Scientist: The target is a bacterial putative addiction module antidote protein: MAKTYRTHEEATVEMFRKDPQLAADYLNSVLEDGDETDLMLALRTLSKAFGGVQEVARQADVNAHTLYRTLSEKGNPELKTLSAILKAMGMRLAIQPLSPQGQHQAHT

The starting binder is a nanobody: QLQLVESGGGLVQAGGSLRLSCTASGSPGRMGWFRQGPGKEREFVAVIDRSGTFAYYVDSVKGRFTISRDNAKNTLYLQMNSLKSEDTAVYYCAATLRYSFDFEYWGKGTRVTVSS

Here is the predicted structure of the unmutated complex.
Amino acid sequence: MAKTYRTHEEATVEMFRKDPQLAADYLNSVLEDGDETDLMLALRTLSKAFGGVQEVARQADVNAHTLYRTLSEKGNPELKTLSAILKAMGMRLAIQPLSPQGQHQAHT
Amino acid sequence: QLQLVESGGGLVQAGGSLRLSCTASGSPGRMGWFRQGPGKEREFVAVIDRSGTFAYYVDSVKGRFTISRDNAKNTLYLQMNSLKSEDTAVYYCAATLRYSFDFEYWGKGTRVTVSS
């Protein structure tokens, strides 16, 4: 073995590659607690688990240079583009009610 | 400047348990635990979101370690059960204000030694 260590990013990317449900759960947590910038940056990180920005761009049928800009702090994709990116990662948008602020999960 | 201070490290026998704490000087977003074993690079252990409702773990600790947080105290926890010699490491608390894997703030670490 040429290497005995792994970076945090490498370990996380490997986990997302092995567990697509974890990748979806991660994005859903970002949607719940973060903003649109956080979502774009999370998608950029997640793309590494699916072959990187170039491969995701190929699968989503978008220009790779454009996708890199889209997955940045200033990116603001149209809904169609976001859906294509997610589909390239094996995911789709789904609608859920907002989580209640209270922590009593048995009560609504 | 967010400051992170870990505590709870020590010497423990294999099969034992240990609870790490990390107090933050502010209100961080995503938080996590990382560790660096002898001769190894720092590796991811567990991460938890701001609300404390979503967490994920490296495979080697699933079922044995539980990450949690108390936002009223700005404190992160790692409950470590069924400890193994391979868990010997310096454990670091990390945090980011953004929702990404890029952790910007780090503690100085707390040492955990698991003996046979």
């Amino acid at each position: 073995m040429a290497k005995t260590y792994r970076t945090h990013e490498e370990a996380t990317v490997e986990m997302f590659r092995k567990d697509p449900q974890l990748a979806a759960d991660y994005l859903n947590s970002v949607l719940e607690d973060g903003d649109e910038t956080d979502l774009m940056l999370a998608l950029r990180t997640l793309s590494k688990a699916f072959g990187g920005v170039q491969e995701v761009a190929r699968q989503a049928d978008v220009n790779a240079h454009t996708l890199y800009r889209t997955l940045s702090e200033k990116g603001n994709p149209e809904l169609k583009t976001l859906s294509a990116i997610l589909k390239a990662m094996g995911m789709r948008l789904a609608i859920q009610p907002l989580s209640p602020q209270g922590q009593h999960q048995a009560h609504t | 400047q967010l400051q992170l201070v870990e505590s709870g490290g020590g010497l423990v026998q294999a099969g034992g348990s240990l609870r790490l704490s990390c107090t933050a000087s502010g209100s961080p977003g995503r938080m996590g635990w990382f560790r660096q074993g002898p001769g190894k690079e720092r590796e991811f252990v567990a991460v938890i979101d701001r609300s404390g409702t979503f967490a994920y773990y490296v495979d080697s600790v699933k079922g044995r370690f539980t990450i949690s947080r108390d936002n009223a105290k700005n404190t992160l926890y790692l409950q470590m059960n069924s400890l193994k010699s391979e868990d010997t490491a310096v454990y670091y608390c990390a945090a980011t204000l953004r929702y990404s894997f890029d952790f910007e703030y780090w503690g100085k670490g707390t040492r955990v030694t698991v003996s046979s």

Where do they meet?

Colleague: Along a mostly helical stretch of the target. Numbering each chain sequentially, binder F101 sits against target H8, T12, F16, Y26 and T45, binder F54 against D25, Y26 and S29, and binder Y99 against V30, D33 and D38. All structures and binding effects here are computed, with nothing measured.

Scientist: What does F to D at binder position 54 do?

Colleague: Predicted binding is weaker. F54 rests on target D25, Y26 and S29, whereas the mutant cannot be placed reliably. Losing the ring and putting an acid beside D25 may both hurt.

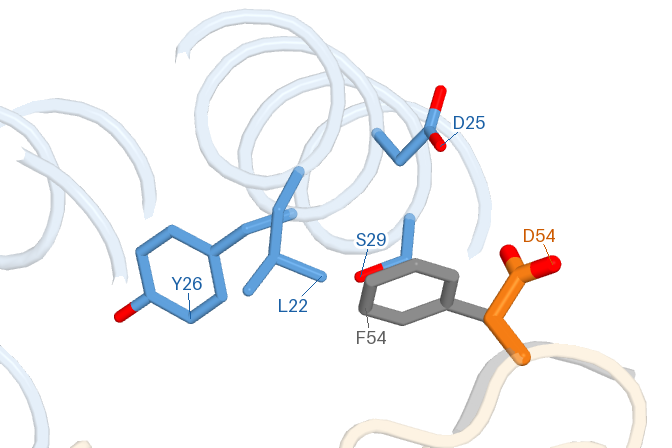
F to D at position 54, overlaid on the earlier pose, with the old side chain gray, the new orange, and target L22, D25, Y26 and S29 blue. Throughout, dashed lines are the polar contacts of just the one model drawn; the text counts only contacts that most of the models share.

Scientist: And F to Y at position 54?

Colleague: It scores below the starting design. The ring survives, yet no dependable binding mode emerges, suggesting that the added hydroxyl suits this patch poorly.

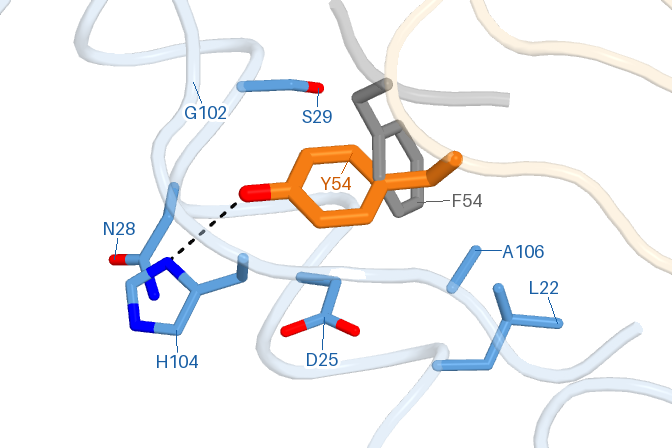
F to Y at position 54, with target L22, D25, N28 and S29.

Scientist: What about R to I at position 50?

Colleague: That comes out behind in the prediction. R50 only grazes target D33, and the mutant's placement is uncertain. Perhaps the positive charge helps near this acidic surface even without close contact.

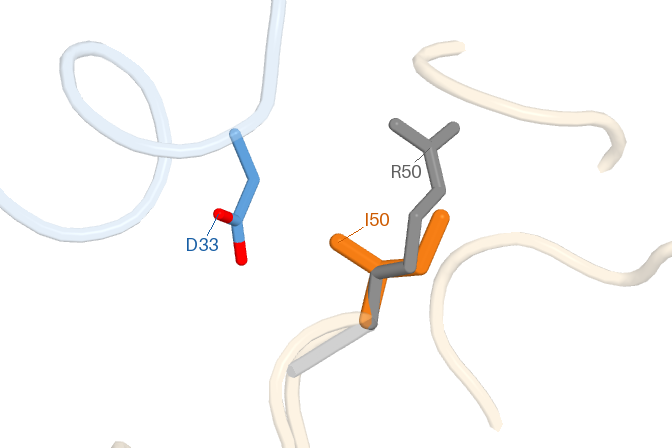
R to I at position 50, overlaid on the earlier pose, with target D33.

Scientist: And F to T at position 54?

Colleague: It is predicted to weaken binding, so the starting design remains the incumbent. No convincing pose appears; threonine is probably too small to cover target D25, Y26 and S29 as the ring does.

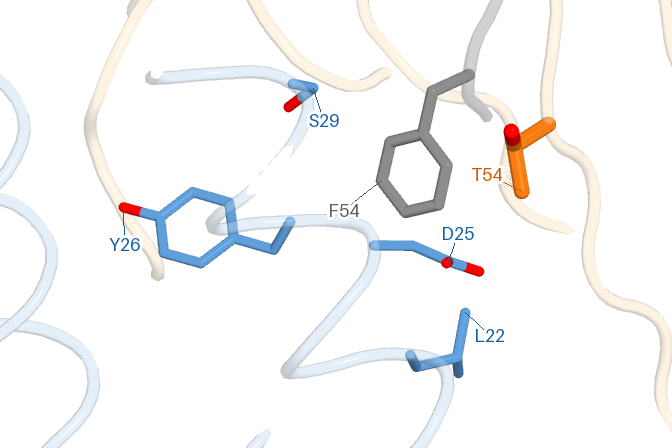
F to T at position 54, with target L22, D25, Y26 and S29.

Scientist: How does S to T at position 100 fare?

Colleague: It scores above the incumbent and replaces it. Serine brushes target Y26 and threonine holds no lasting contact, so local contacts don't explain the gain. The binder shifts: its V47 and Y56 reach target H8, and its R50 backbone hydrogen-bonds to target D33. Some contacts go, including binder Y99's hydrogen bond to D33.

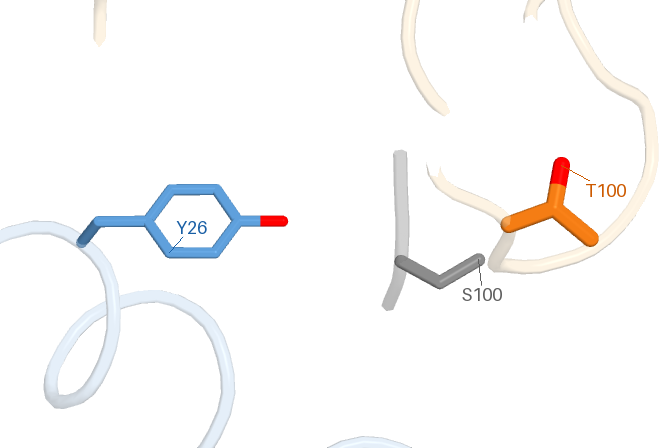
S to T at position 100, with target Y26.

Scientist: What about S to L at position 51, T to I at position 53 and F to W at position 103 together?

Colleague: The modelled interface improves, and all three carry forward. S51 and T53 hardly reach the target; in a shifted pose, L51 lies against target E32 and D33, and I53 against D25, N28, S29 and E32. W103 adds a hydrogen bond to target H8, and binder R50 gains a salt bridge with D33. Larger nonpolar side chains plausibly cover the helix better, but no substitution can be credited alone.

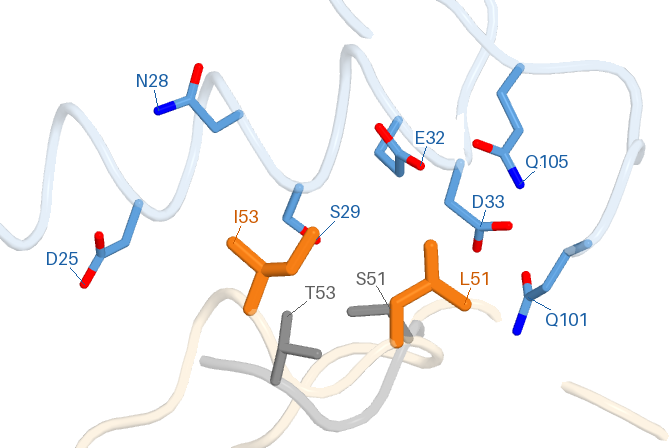
T to I at position 53 and S to L at position 51, with the old binder overlaid on the new pose, beside target D25, N28, S29, E32 and D33.

Scientist: And A to I at position 55?

Colleague: Predicted binding is stronger, making this the incumbent. Either residue merely skims target L22. Binder R98 gains contact with target T37, but the cause of the improvement is unclear.

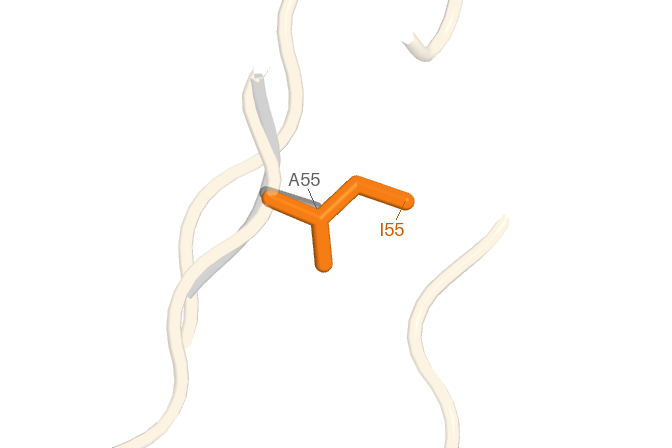
A to I at position 55, with no target residue near enough to draw.

Scientist: What does T to N at position 100 do?

Colleague: The modelled interface deteriorates, so T100 stays. Threonine now lightly touches target Y26 and L41, and asparagine only Y26. Such faint contacts explain little.

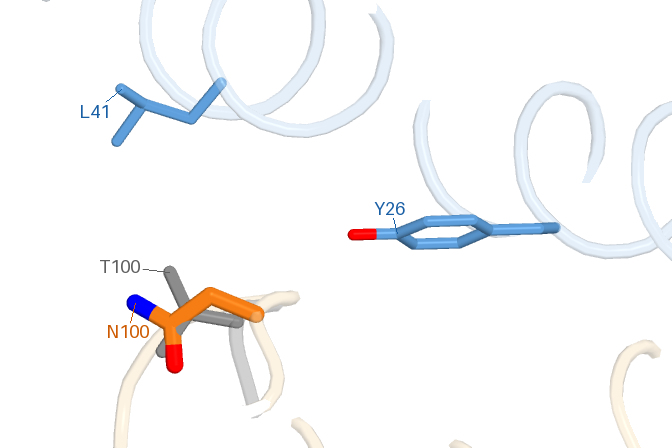
T to N at position 100, with target Y26 and L41.

Scientist: How about F to Y at position 101?

Colleague: It scores far below the incumbent. F101 nestles among target T12, M15, F16, Y26 and T45; tyrosine keeps only T12 and T45, and the binder moves. This largely hydrophobic pocket seems to accommodate a hydroxyl poorly.

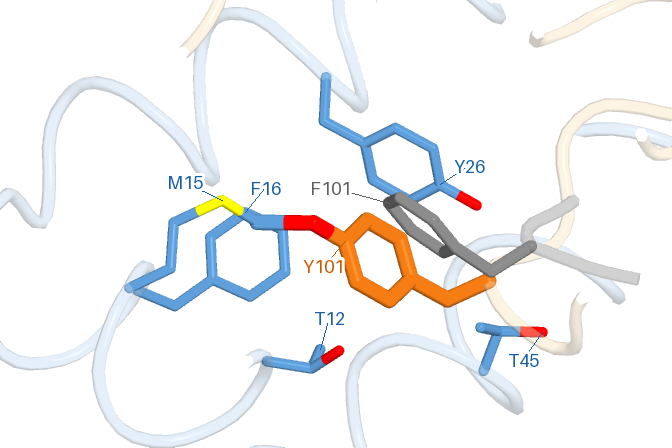
F to Y at position 101, with target T12, M15, F16, Y26 and T45.

Scientist: And combining Y to F at position 99, F to M at position 101 and W to L at position 103?

Colleague: Predicted binding is much weaker, with no trustworthy pose. In the incumbent, Y99 hydrogen-bonds to target D33, F101 fills the pocket and W103 leans on target H8. The mutant removes Y99's hydroxyl and the other positions' rings, so blame cannot be apportioned.

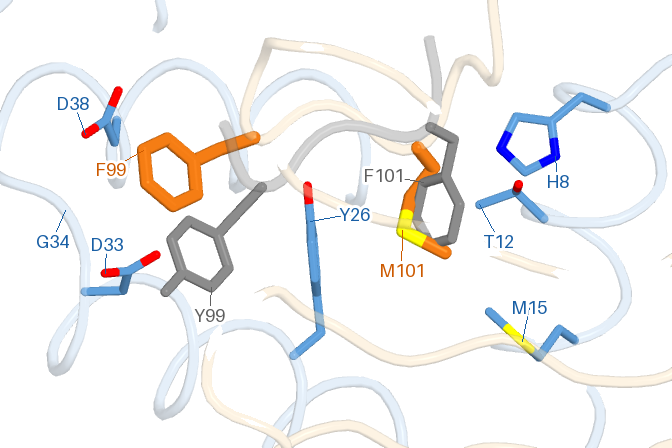
F to M at position 101 and Y to F at position 99, with target H8, T12, M15, Y26, D33, G34 and D38.

Scientist: What about R to V at position 30?

Colleague: It comes out about level in the prediction, and R30 stays. Valine gives up arginine's contact with target Y26, while the pose shifts and trades other contacts. That Y26 contact appears dispensable.

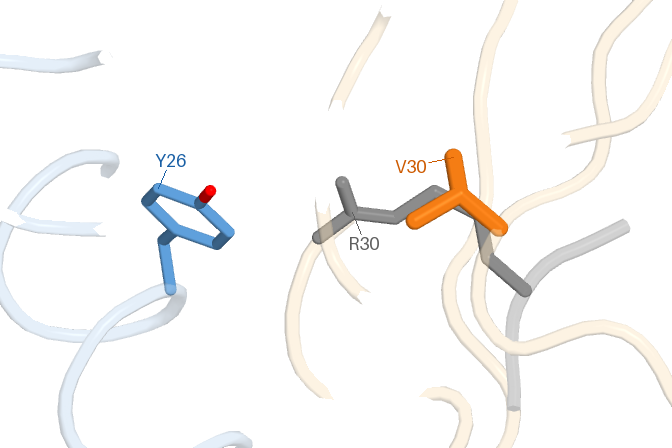
R to V at position 30, with target Y26.

Scientist: And F to L at position 101?

Colleague: That is predicted to weaken binding greatly. Leucine retains target T12, F16 and Y26 and gains a backbone hydrogen bond to H8, but loses M15 and T45 as the pose shifts. It is probably too small to span the pocket.

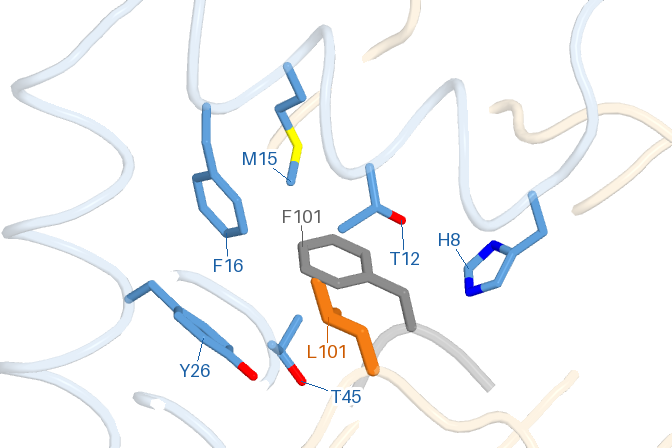
F to L at position 101, with target H8, T12, M15, F16, Y26 and T45.

Scientist: How does I to Q at position 53 fare?

Colleague: The modelled interface deteriorates sharply. Isoleucine presses against target D25, N28, S29 and E32, while glutamine loses D25 and scarcely meets the rest. Polar residues have carbon surfaces too, which a compact, branched side chain may cover better than a flexible amide.

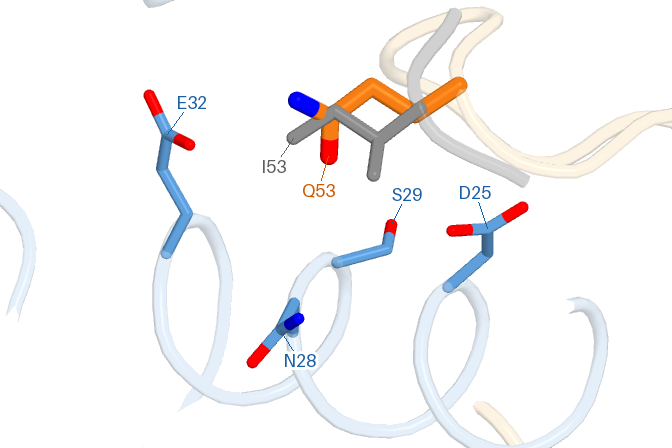
I to Q at position 53, with target D25, N28, S29 and E32.

Scientist: What about F to I at position 101?

Colleague: It comes out far behind in the prediction. Isoleucine touches target E9, T12 and T45 but misses M15, F16 and Y26. Apparently hydrophobicity cannot replace the ring's shape and reach.

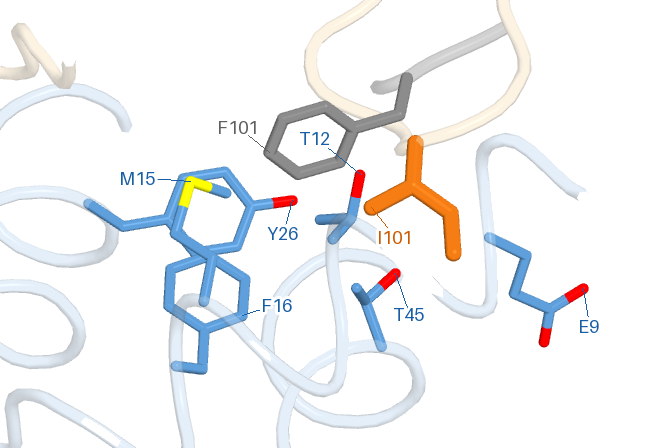
F to I at position 101, with target E9, T12, M15, F16, Y26 and T45.

Scientist: And L to P at position 51?

Colleague: This is predicted to strengthen binding and becomes the incumbent. Proline keeps leucine's contacts with target E32 and D33 and adds S29, although binder W103 no longer rests on target H8. Its ring may fit closer to the helix or stiffen the binder's loop.

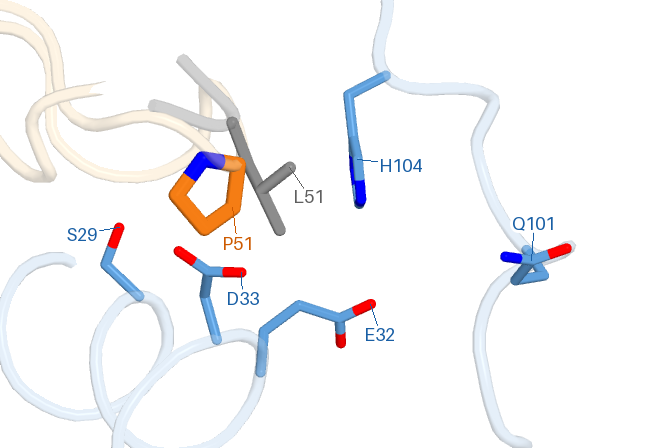
L to P at position 51, with target S29, E32 and D33.

Scientist: What about G to A at position 52, F to Y at position 54 and T to H at position 100 together?

Colleague: The mutant scores far below the incumbent. Neither A52 nor H100 engages the target steadily. Y54 keeps target F16, L22, D25 and Y26 but loses M15. In the shifted pose, binder F101 also loses M15, and binder D59 its salt bridge to target K18. Tyrosine is a suspect, given its earlier result, but is not isolated here.

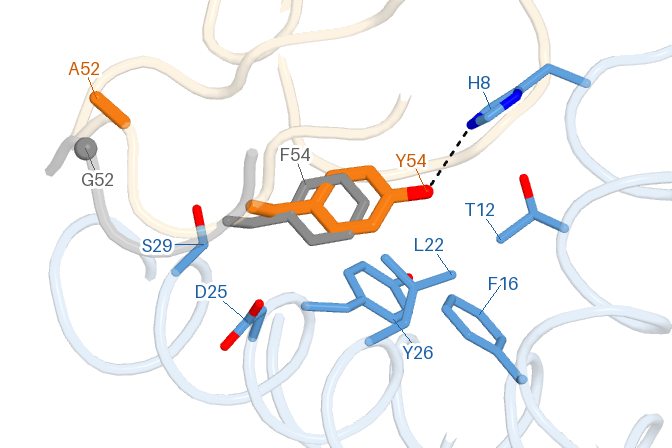
F to Y at position 54 and G to A at position 52, with target F16, L22, D25, Y26 and S29.

Scientist: Which design is best overall?

Colleague: The one carrying P51, I53, I55, T100 and W103: QLQLVESGGGLVQAGGSLRLSCTASGSPGRMGWFRQGPGKEREFVAVIDRPGIFIYYVDSVKGRFTISRDNAKNTLYLQMNSLKSEDTAVYYCAATLRYTFDWEYWGKGTRVTVSS

Its predicted binding is far stronger than the starting design's, with moderate confidence in the modelled interface.

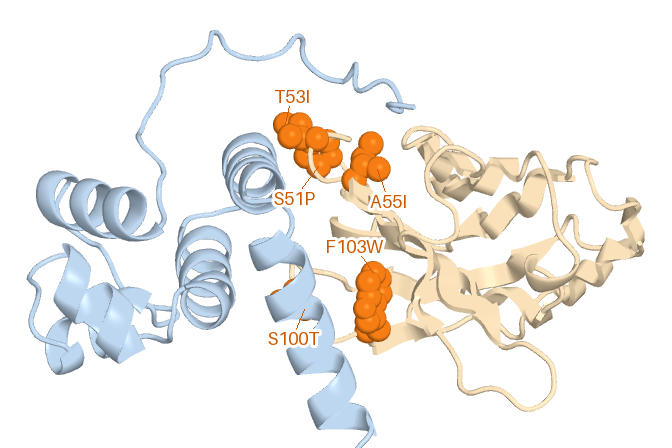
The final complex, with the target pale blue, the binder pale orange and side chains differing from the start as orange spheres.

Scientist: So what does this target want from a binder?

Colleague: The predictions favor phenylalanine at binder positions 54 and 101, both against target M15, F16 and Y26. They favor compact nonpolar residues, P51 and I53, along the target helix from D25 to D33. Around these, binder R50 and Y99 bond with target D33, binder R98 pairs with target D35 and D38, and binder D59 with target K18, though of these only R50 is varied alone. Binder I55 and T100 help for unclear reasons. The predictions argue against hydroxylated or smaller side chains at 54 and 101, a flexible polar one at 53, and trading the arginine at 50 for a nonpolar residue.